# Side-chain recognition of an HTH arsR-type protein by a minibinder

The target was an HTH arsR-type domain-containing protein from the Terrabacteria group.

Target sequence: MSKVTSVEFAKALADETRQKIMQACCCRGRAVNELVEEMGVSQPTVSHHLAILKEAGLVDVRHEGKQTFYTLNQSRMVACCGQLMVTFAPQEKATAAVSKVVA

Starting binder sequence: DEEEAEEIVKIFKIMAAILKILLPMIGPDPEDEKELDAFLDLLAELEDNPDDEELREELRQAFPQIMPKQLPKAIAKLKKKKKKQ

Folding the sequences together gives this model.
């Protein structure tokens, strides 16, 4: 998997529609047409957001016939969150607990 | 420093958003979702008033209540998936 910096990760998350797309993709593959219906925005808009997420390594892509399905990379999301906690809140009790489990 | 405070608020917003995105994996609970929404509302208010010491202290008290609850659940779920693979 490509390495993604904390800045690139933060930029990928800095859009409300993109966050909703990630939530919809959290636990199963979603086709573009499903996301268009659920988000209530145009297909070019959804495709634009998915490209950003793919480049950031936050979604996995699967091609089945002519359809493309996107699933959230759960491990990367958790790892990035834990890394942010360690980097920016190292002295919190919550950060210490996360460091034990992630390590 | 006002610039440092703004960055911290952005980081906490990102962390809360990550947890809200992961709620379906963790096991959705309306109270957990309410807590995360309240935390996000607090962060939005602090963005508008970055020098408000009362809001900063409220954030510092709320952060440990949310992160120790949700992020370990997500990590535990991922470790279980790894064992099954």
């Amino acid at each position: 998997m490509s390495k993604v910096t904390s800045v690139e990760f933060a930029k990928a998350l800095a859009d409300e529609t993109r966050q909703k797309i990630m939530q919809a993709c959290c636990c199963r593959g979603r086709a573009v047409n499903e996301l268009v219906e659920e988000m209530g925005v145009s297909q070019p808009t959804v495709s634009h957001h998915l490209a950003i997420l793919k480049e950031a390594g936050l979604v996995d892509v699967r091609h089945e016939g002519k359809q493309t399905f996107y699933t959230l990379n759960q491990s990367r999301m958790v790892a990035c969150c834990g890394q942010l906690m360690v980097t920016f809140a190292p002295q919190e009790k919550a950060t210490a607990a996360v460091s034990k489990v992630v390590a | 420093d006002e610039e440092e405070a703004e960055e911290i608020v952005k980081i906490f917003k990102i962390m809360a958003a990550i947890l809200k995105i992961l709620l379906p994996m963790i096991g959705p609970d309306p109270e957990d979702e309410k807590e995360l929404d309240a935390f996000l509302d607090l962060l939005a208010e602090l963005e508008d008033n970055p020098d408000d010491e009362e809001l900063r202290e409220e954030l510092r008290q709320a952060f440990p209540q949310i992160m120790p609850k949700q992020l370990p659940k997500a990590i535990a779920k991922l470790k279980k998936k790894k064992k099954k693979q």

All structures and binding effects described here were predicted by computation, not measured in a laboratory.

## The binder's first and third helices

The first design combined I21L in the binder's first helix with M67V in its third, and predicted binding was reduced. Neither it nor the starting binder could be placed reliably on the target, so no contact could explain the difference. The starting binder remained the parent sequence, the one against which new edits were judged.

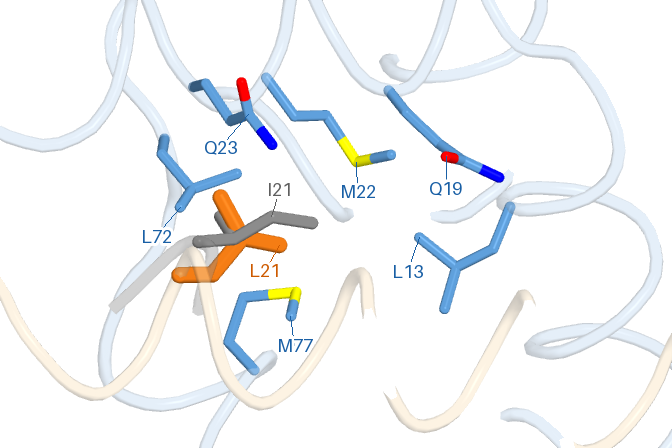
The I21L edit near target M22, Q23 and M77, with the old side chain in gray, the new one in orange and target residues in blue. These views use one predicted model apiece and draw its polar contacts as dashes; the description keeps to bonds found in a majority of the models.

With I21Y and F63Y, the binder was expected to be weaker than the parent sequence. Both edits introduced an aromatic ring bearing a hydroxyl group, but the binding arrangement was still uncertain and the cause could not be traced. Neither was kept.

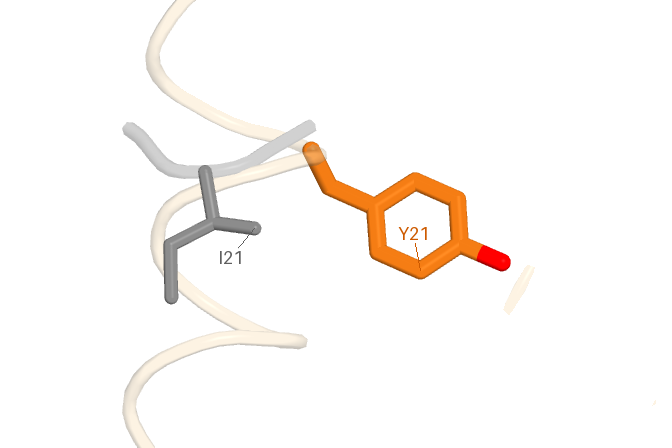
The I21Y edit, with the old binder laid onto the new pose and no target residue near enough to be drawn.

The edits L71F and K81S left predicted binding essentially unchanged. One enlarged a hydrophobic side chain in the third helix and the other removed a positive charge. The binder still had no well-defined position on the target, and the parent sequence stayed as it was.

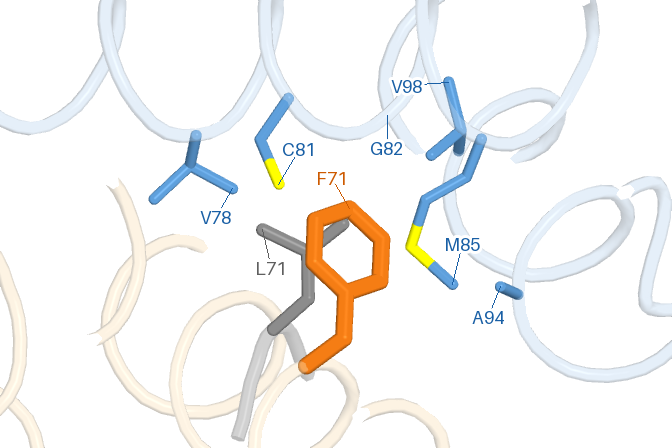
The L71F edit near target V78, C81, M85 and V98.

Together, M15F and P72L were predicted to strengthen binding. A defined complex now emerged, with binder F15 against target C81, L84, M85 and F88, and binder L72 against target V98. A rigid aromatic ring plausibly suited that hydrophobic patch better than flexible methionine, while replacing proline may have made the third helix more regular. Their contributions could not be separated, and both entered the parent sequence.

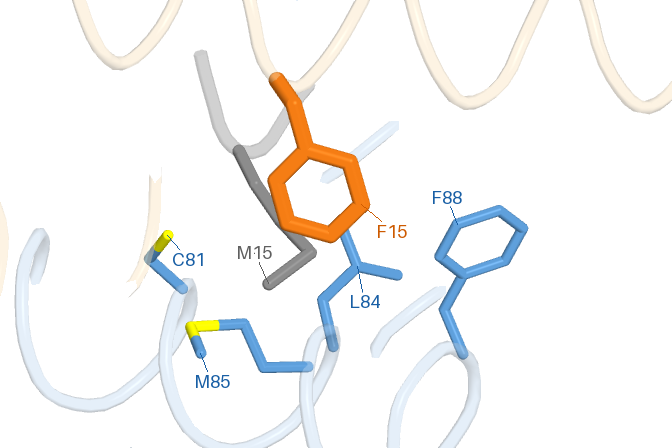
The M15F edit beside target C81, L84, M85 and F88.

A design carrying A17G, I21E and L78I was expected to be a much weaker binder. In the parent sequence, A17 had touched target Q19, I21 had rested on target M22, Q23 and M77, and L78 had met target Q74, S75 and V78. After the edits, the binder could no longer be placed with confidence. A charge pressed against two methionines was a likely cost, although glycine could also have loosened the first helix and isoleucine could have fitted poorly in the third. All three edits were dropped.

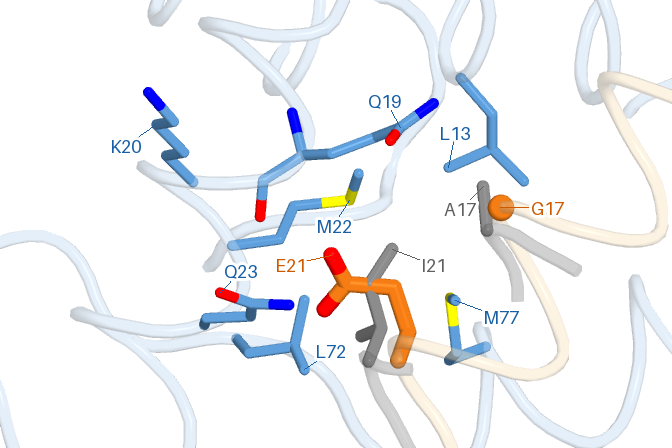
The I21E and A17G edits near target Q19, M22, Q23 and M77.

## The edges near target C26 and A89

The single edit P24L improved predicted binding. The binder's proline had touched only target C26, whereas leucine reached both C26 and Q23. Its longer side chain probably covered this edge more fully, and it restored a backbone NH group that could support the first helix. Contacts shifted elsewhere too: binder I14 gained target A14, while binder I11, F15 and I18 lost target F88, M85 and C81, respectively. L24 was carried forward.

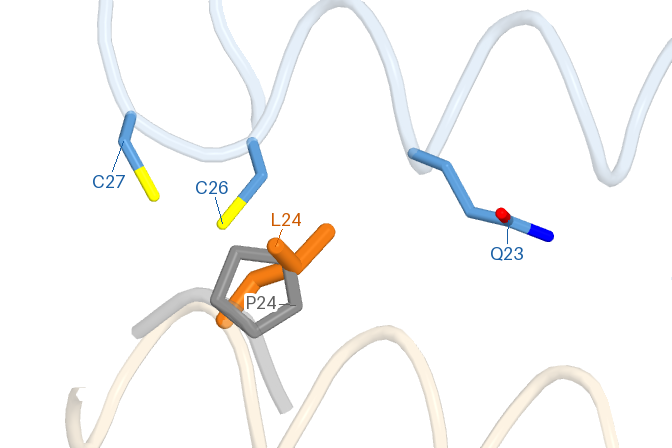
The P24L edit beside target Q23, C26 and C27.

The pair P64L and M67F was predicted to stabilize the complex. Binder P64 had lain against target E92, and the new leucine met the nonpolar F88 and A89 instead. Binder F67 kept the methionine's partners, target C81 and M85, but offered their sulfur-containing side chains a broad aromatic face. Closer hydrophobic packing or the removal of another helical proline could have accounted for the gain. This design became the parent sequence.

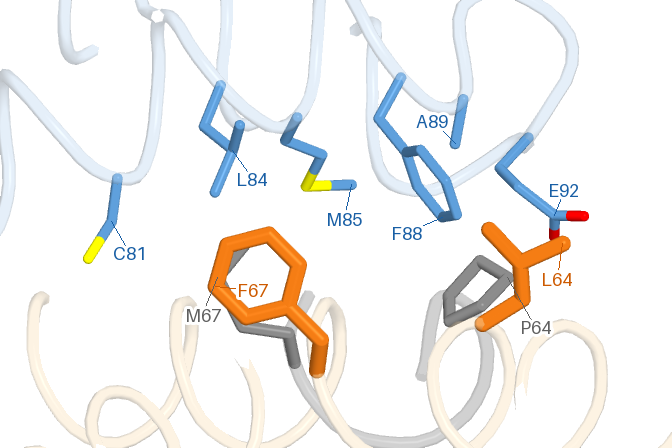
The M67F and P64L edits near target C81, M85, F88, A89 and E92.

## The hydrophobic surface around target C81

Predicted binding was about the same after L71I. Binder L71 had contacted target V78, C81 and V98, and isoleucine, which branches closer to the backbone, kept only C81 and V98. Meanwhile, binder L22, M25 and F67 picked up target C81, M77 and L84, respectively. These small adjustments may have offset the loss, and leucine was retained.

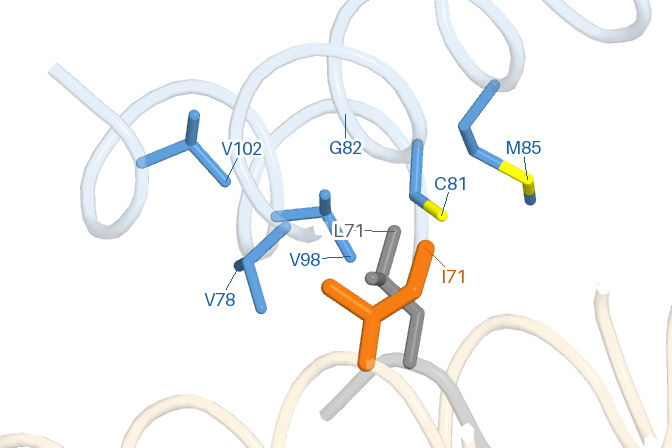
The L71I edit near target V78, C81 and V98.

With I18A and I75K, the design was expected to be a stronger binder. Binder I18 had pressed against target F9 and L13, while alanine only grazed L13, M77 and C81. Binder K75 preserved the isoleucine's contacts with target V78 and V101, presumably through the hydrocarbon portion of its side chain.

Nearby, binder I11 regained target F88, and binder F15 engaged target L84 and M85. Contacts from binder I14, K20 and L72 to target A14, Q23 and V98, respectively, fell away. A smaller residue at position 18 may have let the first helix settle more favorably, though its effect was not separated from that of lysine. Both edits joined the parent sequence.

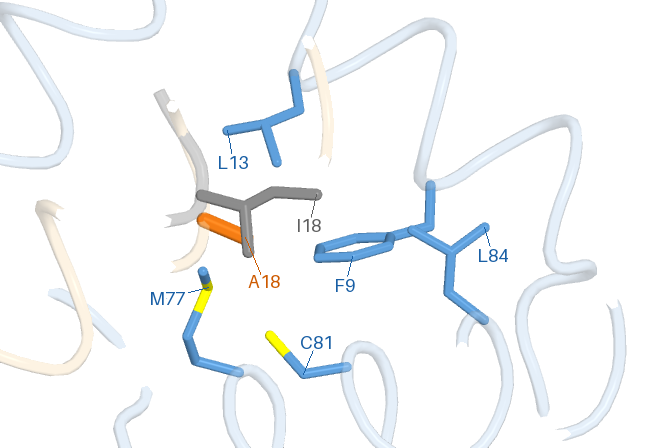
The I18A edit near target F9, L13, M77 and C81.

In this new background, L71I again made no appreciable difference to predicted binding. Isoleucine held target C81 and V98 but let go of V78, and binder F15 lost target M85. The site appeared to tolerate either aliphatic shape, and the edit was not adopted.

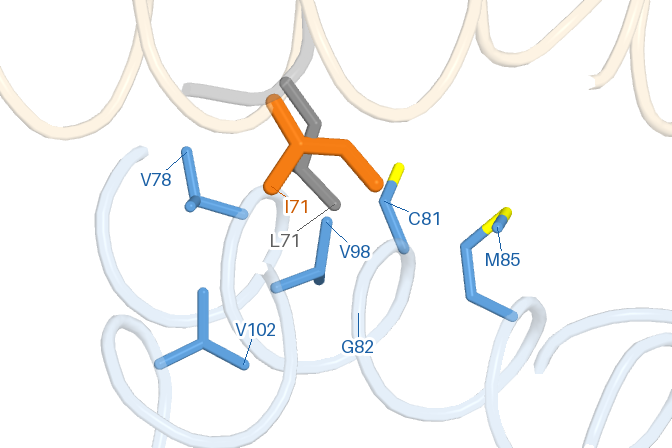
The L71I edit beside target V78, C81, M85 and V98.

Combining A18I with P68I was predicted to destabilize the complex severely. The restored binder I18 bore on target L13. Binder P68 had fitted against target M85 and A94, but isoleucine there retained only M85. Binder I11, I14 and F15 also lost target F88, A10 and L84, respectively, and new contacts elsewhere, including binder R60 with target F88, did not compensate.

Extra bulk at position 18 may have unseated the first helix, consistent with the earlier gain on shrinking it. The compact proline may equally have mattered for the fit or shape of the third helix. The parent sequence kept A18 and P68.

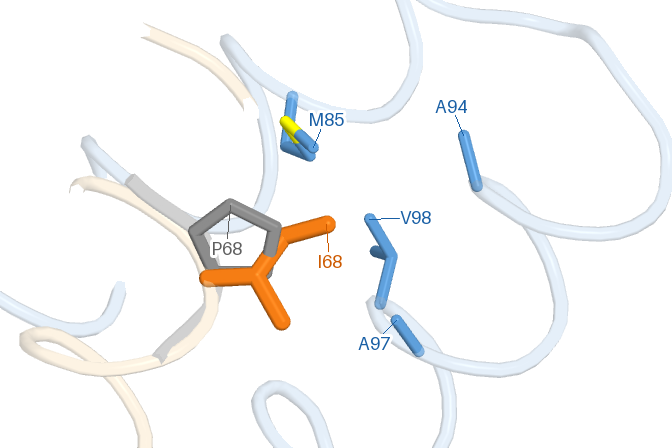
The P68I edit near target M85, A94 and V98.

The edit L64W left predicted binding roughly unchanged. In the current parent sequence, L64 lay against target E92, whereas tryptophan reached target M85 and A89. However, the salt bridge between binder R60 and target E92 disappeared, as did the contacts of binder P68 with target A94 and binder L71 with target V98. The large ring seemed to gain its packing at its neighbors' expense, and leucine stayed.

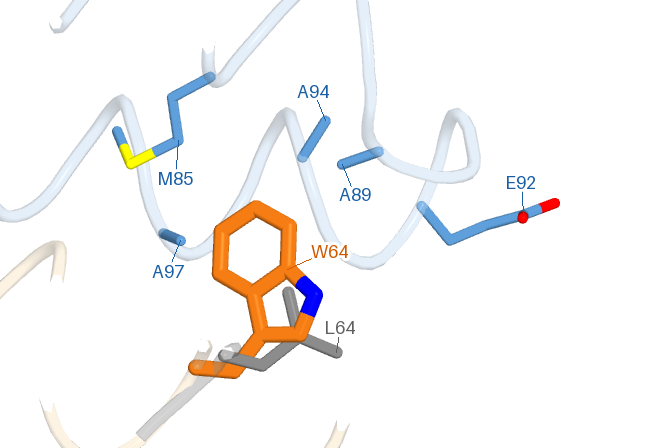
The L64W edit near target M85, A89, E92 and A94.

## The first helix, from target F88 to Q23

A design with F15M and L72W was expected to bind more weakly. Binder F15 had spanned target L84, M85 and F88, but methionine reached only F88. Binder W72 touched target V101 just as leucine had, with no new partner for its added bulk. The reduced coverage at position 15 was the more visible explanation and agreed with the earlier gain that accompanied M15F, although a cost from tryptophan could not be excluded. Both edits were set aside.

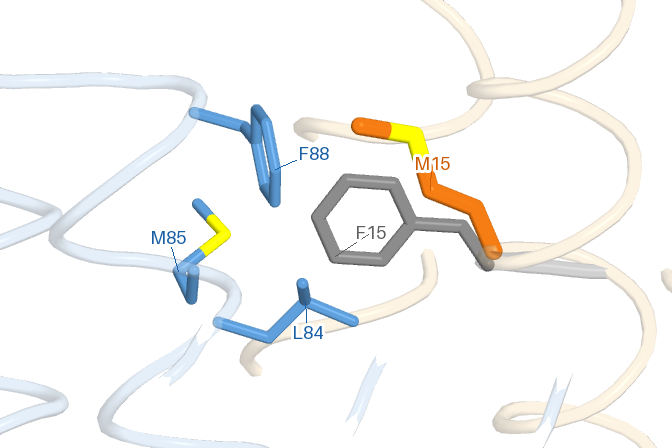
The F15M edit beside target L84, M85 and F88.

Predicted binding was reduced by F12E together with L24I. Binder F12 had rested on target F88, and glutamate, a poor match for that nonpolar ring, made no lasting contact. Binder I24 kept target Q23 and C26, and binder M25 gained C26. In the third helix, binder L64, P68 and L71 lost target E92, A94 and V98, respectively. Removing the aromatic contact may have shifted the binder, though isoleucine's lower preference for helices could also have contributed. The parent sequence was retained.

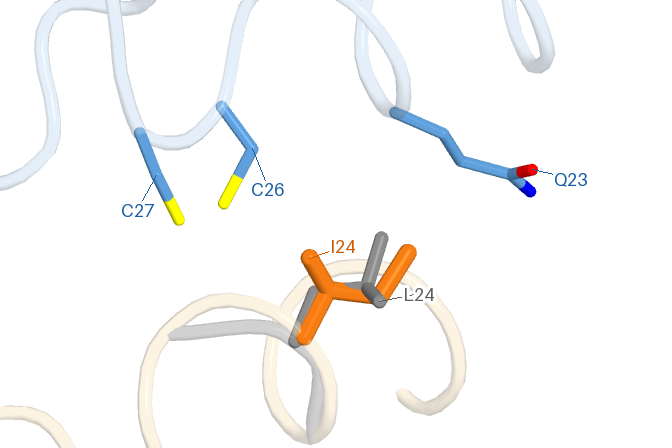
The L24I edit beside target Q23, C26 and C27.

The edits K20M and I21L were predicted to weaken binding. Binder position 20 only brushed target Q23, whether as lysine or methionine. Binder L21 kept the isoleucine's partners, target M22 and M77, and added Q23. Elsewhere, binder L71 gained target V102 and binder F15 lost target M85. These contacts did not clearly explain the decline, and neither edit was kept. Every replacement of I21 had come with weaker predicted binding, but always alongside other edits.

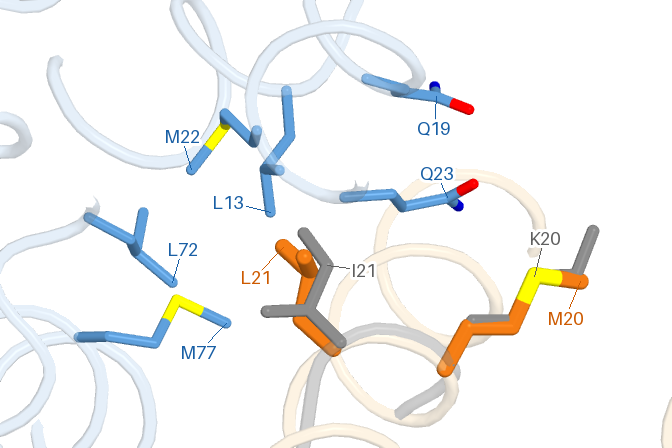
The I21L and K20M edits near target Q19, M22, Q23 and M77.

## The third helix and its surroundings

The combination of E47D, F63L and K79E was predicted to strengthen binding. Binder position 47, in the second helix, and position 79, in the third, had no persistent target contact before or after. Binder F63 had touched target M85 and F88, and leucine gave up both. Binder I14 gained target A14 and L84, binder M25 gained target C26, and binder L78 lost target V78.

Removing the ring may have made room for the first helix to sit closer, which would also fit the earlier decline with the bulky F63Y. The two acidic edits could instead have acted through the binder's fold or charge, so the cause remained uncertain. All three were carried into the parent sequence.

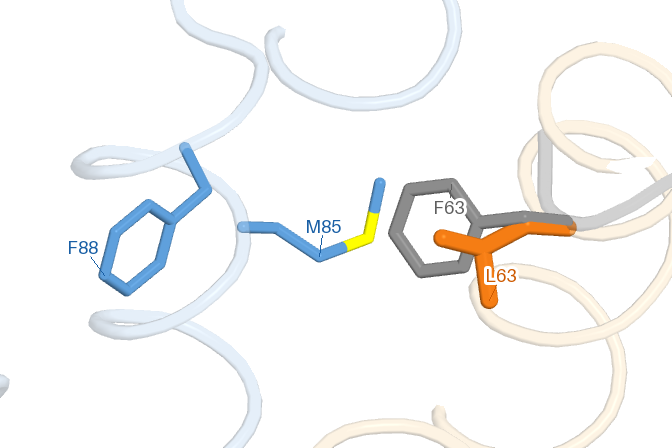
The F63L edit near target M85 and F88.

With I8L and L71I, predicted binding was effectively unchanged. Binder position 8 had no stable target contact with either side chain, and I71 once more kept target C81 and V98 while losing V78. Binder F12 and R60 gained target F88 and binder M25 gained target L72, while binder I14 lost target L84. The rearrangement brought no net predicted benefit, and the edits were not taken up.

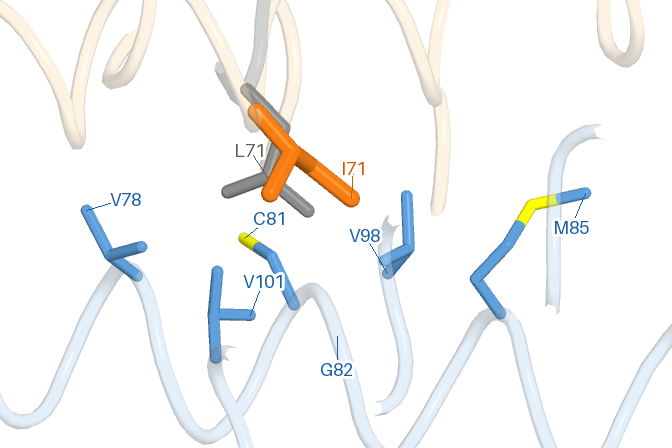
The L71I edit near target V78, C81, V98 and V101.

A design carrying R60A and F67L was expected to be a weaker binder. Alanine removed the salt bridge from binder R60 to target E92. Binder L67 still reached target M85 but, unlike phenylalanine, missed C81. Binder I14, L22 and M25 also lost target L84, C81 and C26, respectively, while binder A17 gained target L13. Either the missing charge pair or the thinner packing could have been responsible. The latter would fit the earlier gain with M67F and decline with M67V, neither of which was tested alone. Both edits were discarded.

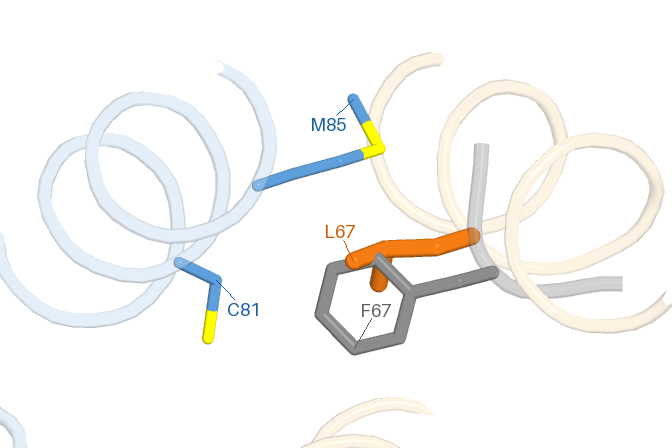
The F67L edit beside target C81 and M85.

## The interface as a whole

The best design overall was the one that introduced E47D, F63L and K79E, having inherited M15F, I18A, P24L, P64L, M67F, P72L and I75K. It was predicted to bind far more strongly than the starting binder, with a confidently modelled interface.

Final binder sequence: DEEEAEEIVKIFKIFAAALKILLLMIGPDPEDEKELDAFLDLLAELDDNPDDEELREELRQALLQIFPKQLLKAKAKLEKKKKKQ

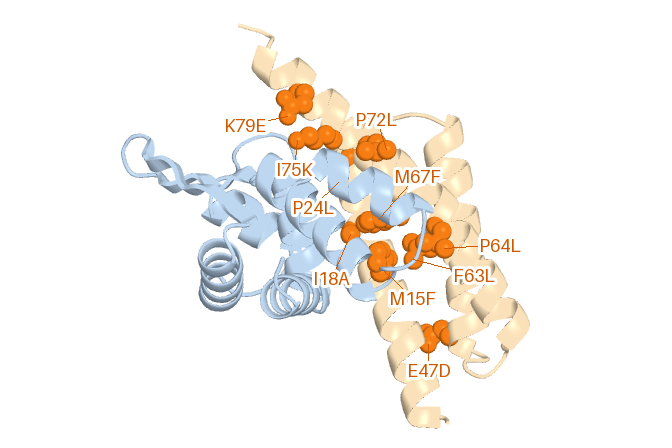
The whole final complex, with the target in pale blue, the binder in pale orange and side chains that differ from the start as orange spheres.

The predictions favored a largely hydrophobic face built from the binder's first and third helices. At its center, they favored aromatic rings at binder positions 15 and 67, covering target C81, L84, M85 and F88 between them. Along the first helix, nonpolar binder residues continued this face: I11 on target F88, I14 around target L13 and A14, I21 and M25 on target M77, and L22 on target C81. Leucine at binder position 24, against target Q23 and C26, was the only improvement demonstrated by a single edit.

Along the third helix, binder P68 fitted target M85 and A94, position 71 accepted leucine or isoleucine against target C81 and V98, and binder L72 and K75 covered target V101. Polar contacts flanked this surface, with binder R60 forming a salt bridge to target E92, and binder K81 and K82 hydrogen-bonding to target Q74 and S75, respectively.

More bulk was not consistently rewarded. The predictions favored alanine at binder position 18 and leucine at 63, and tryptophan at 64 offered no advantage. With the caution that these edits came in combinations, the predictions argued against acidic residues at binder positions 12 and 21, against losing the rings at 15 and 67 or the arginine at 60, and against placing isoleucine at both 18 and 68.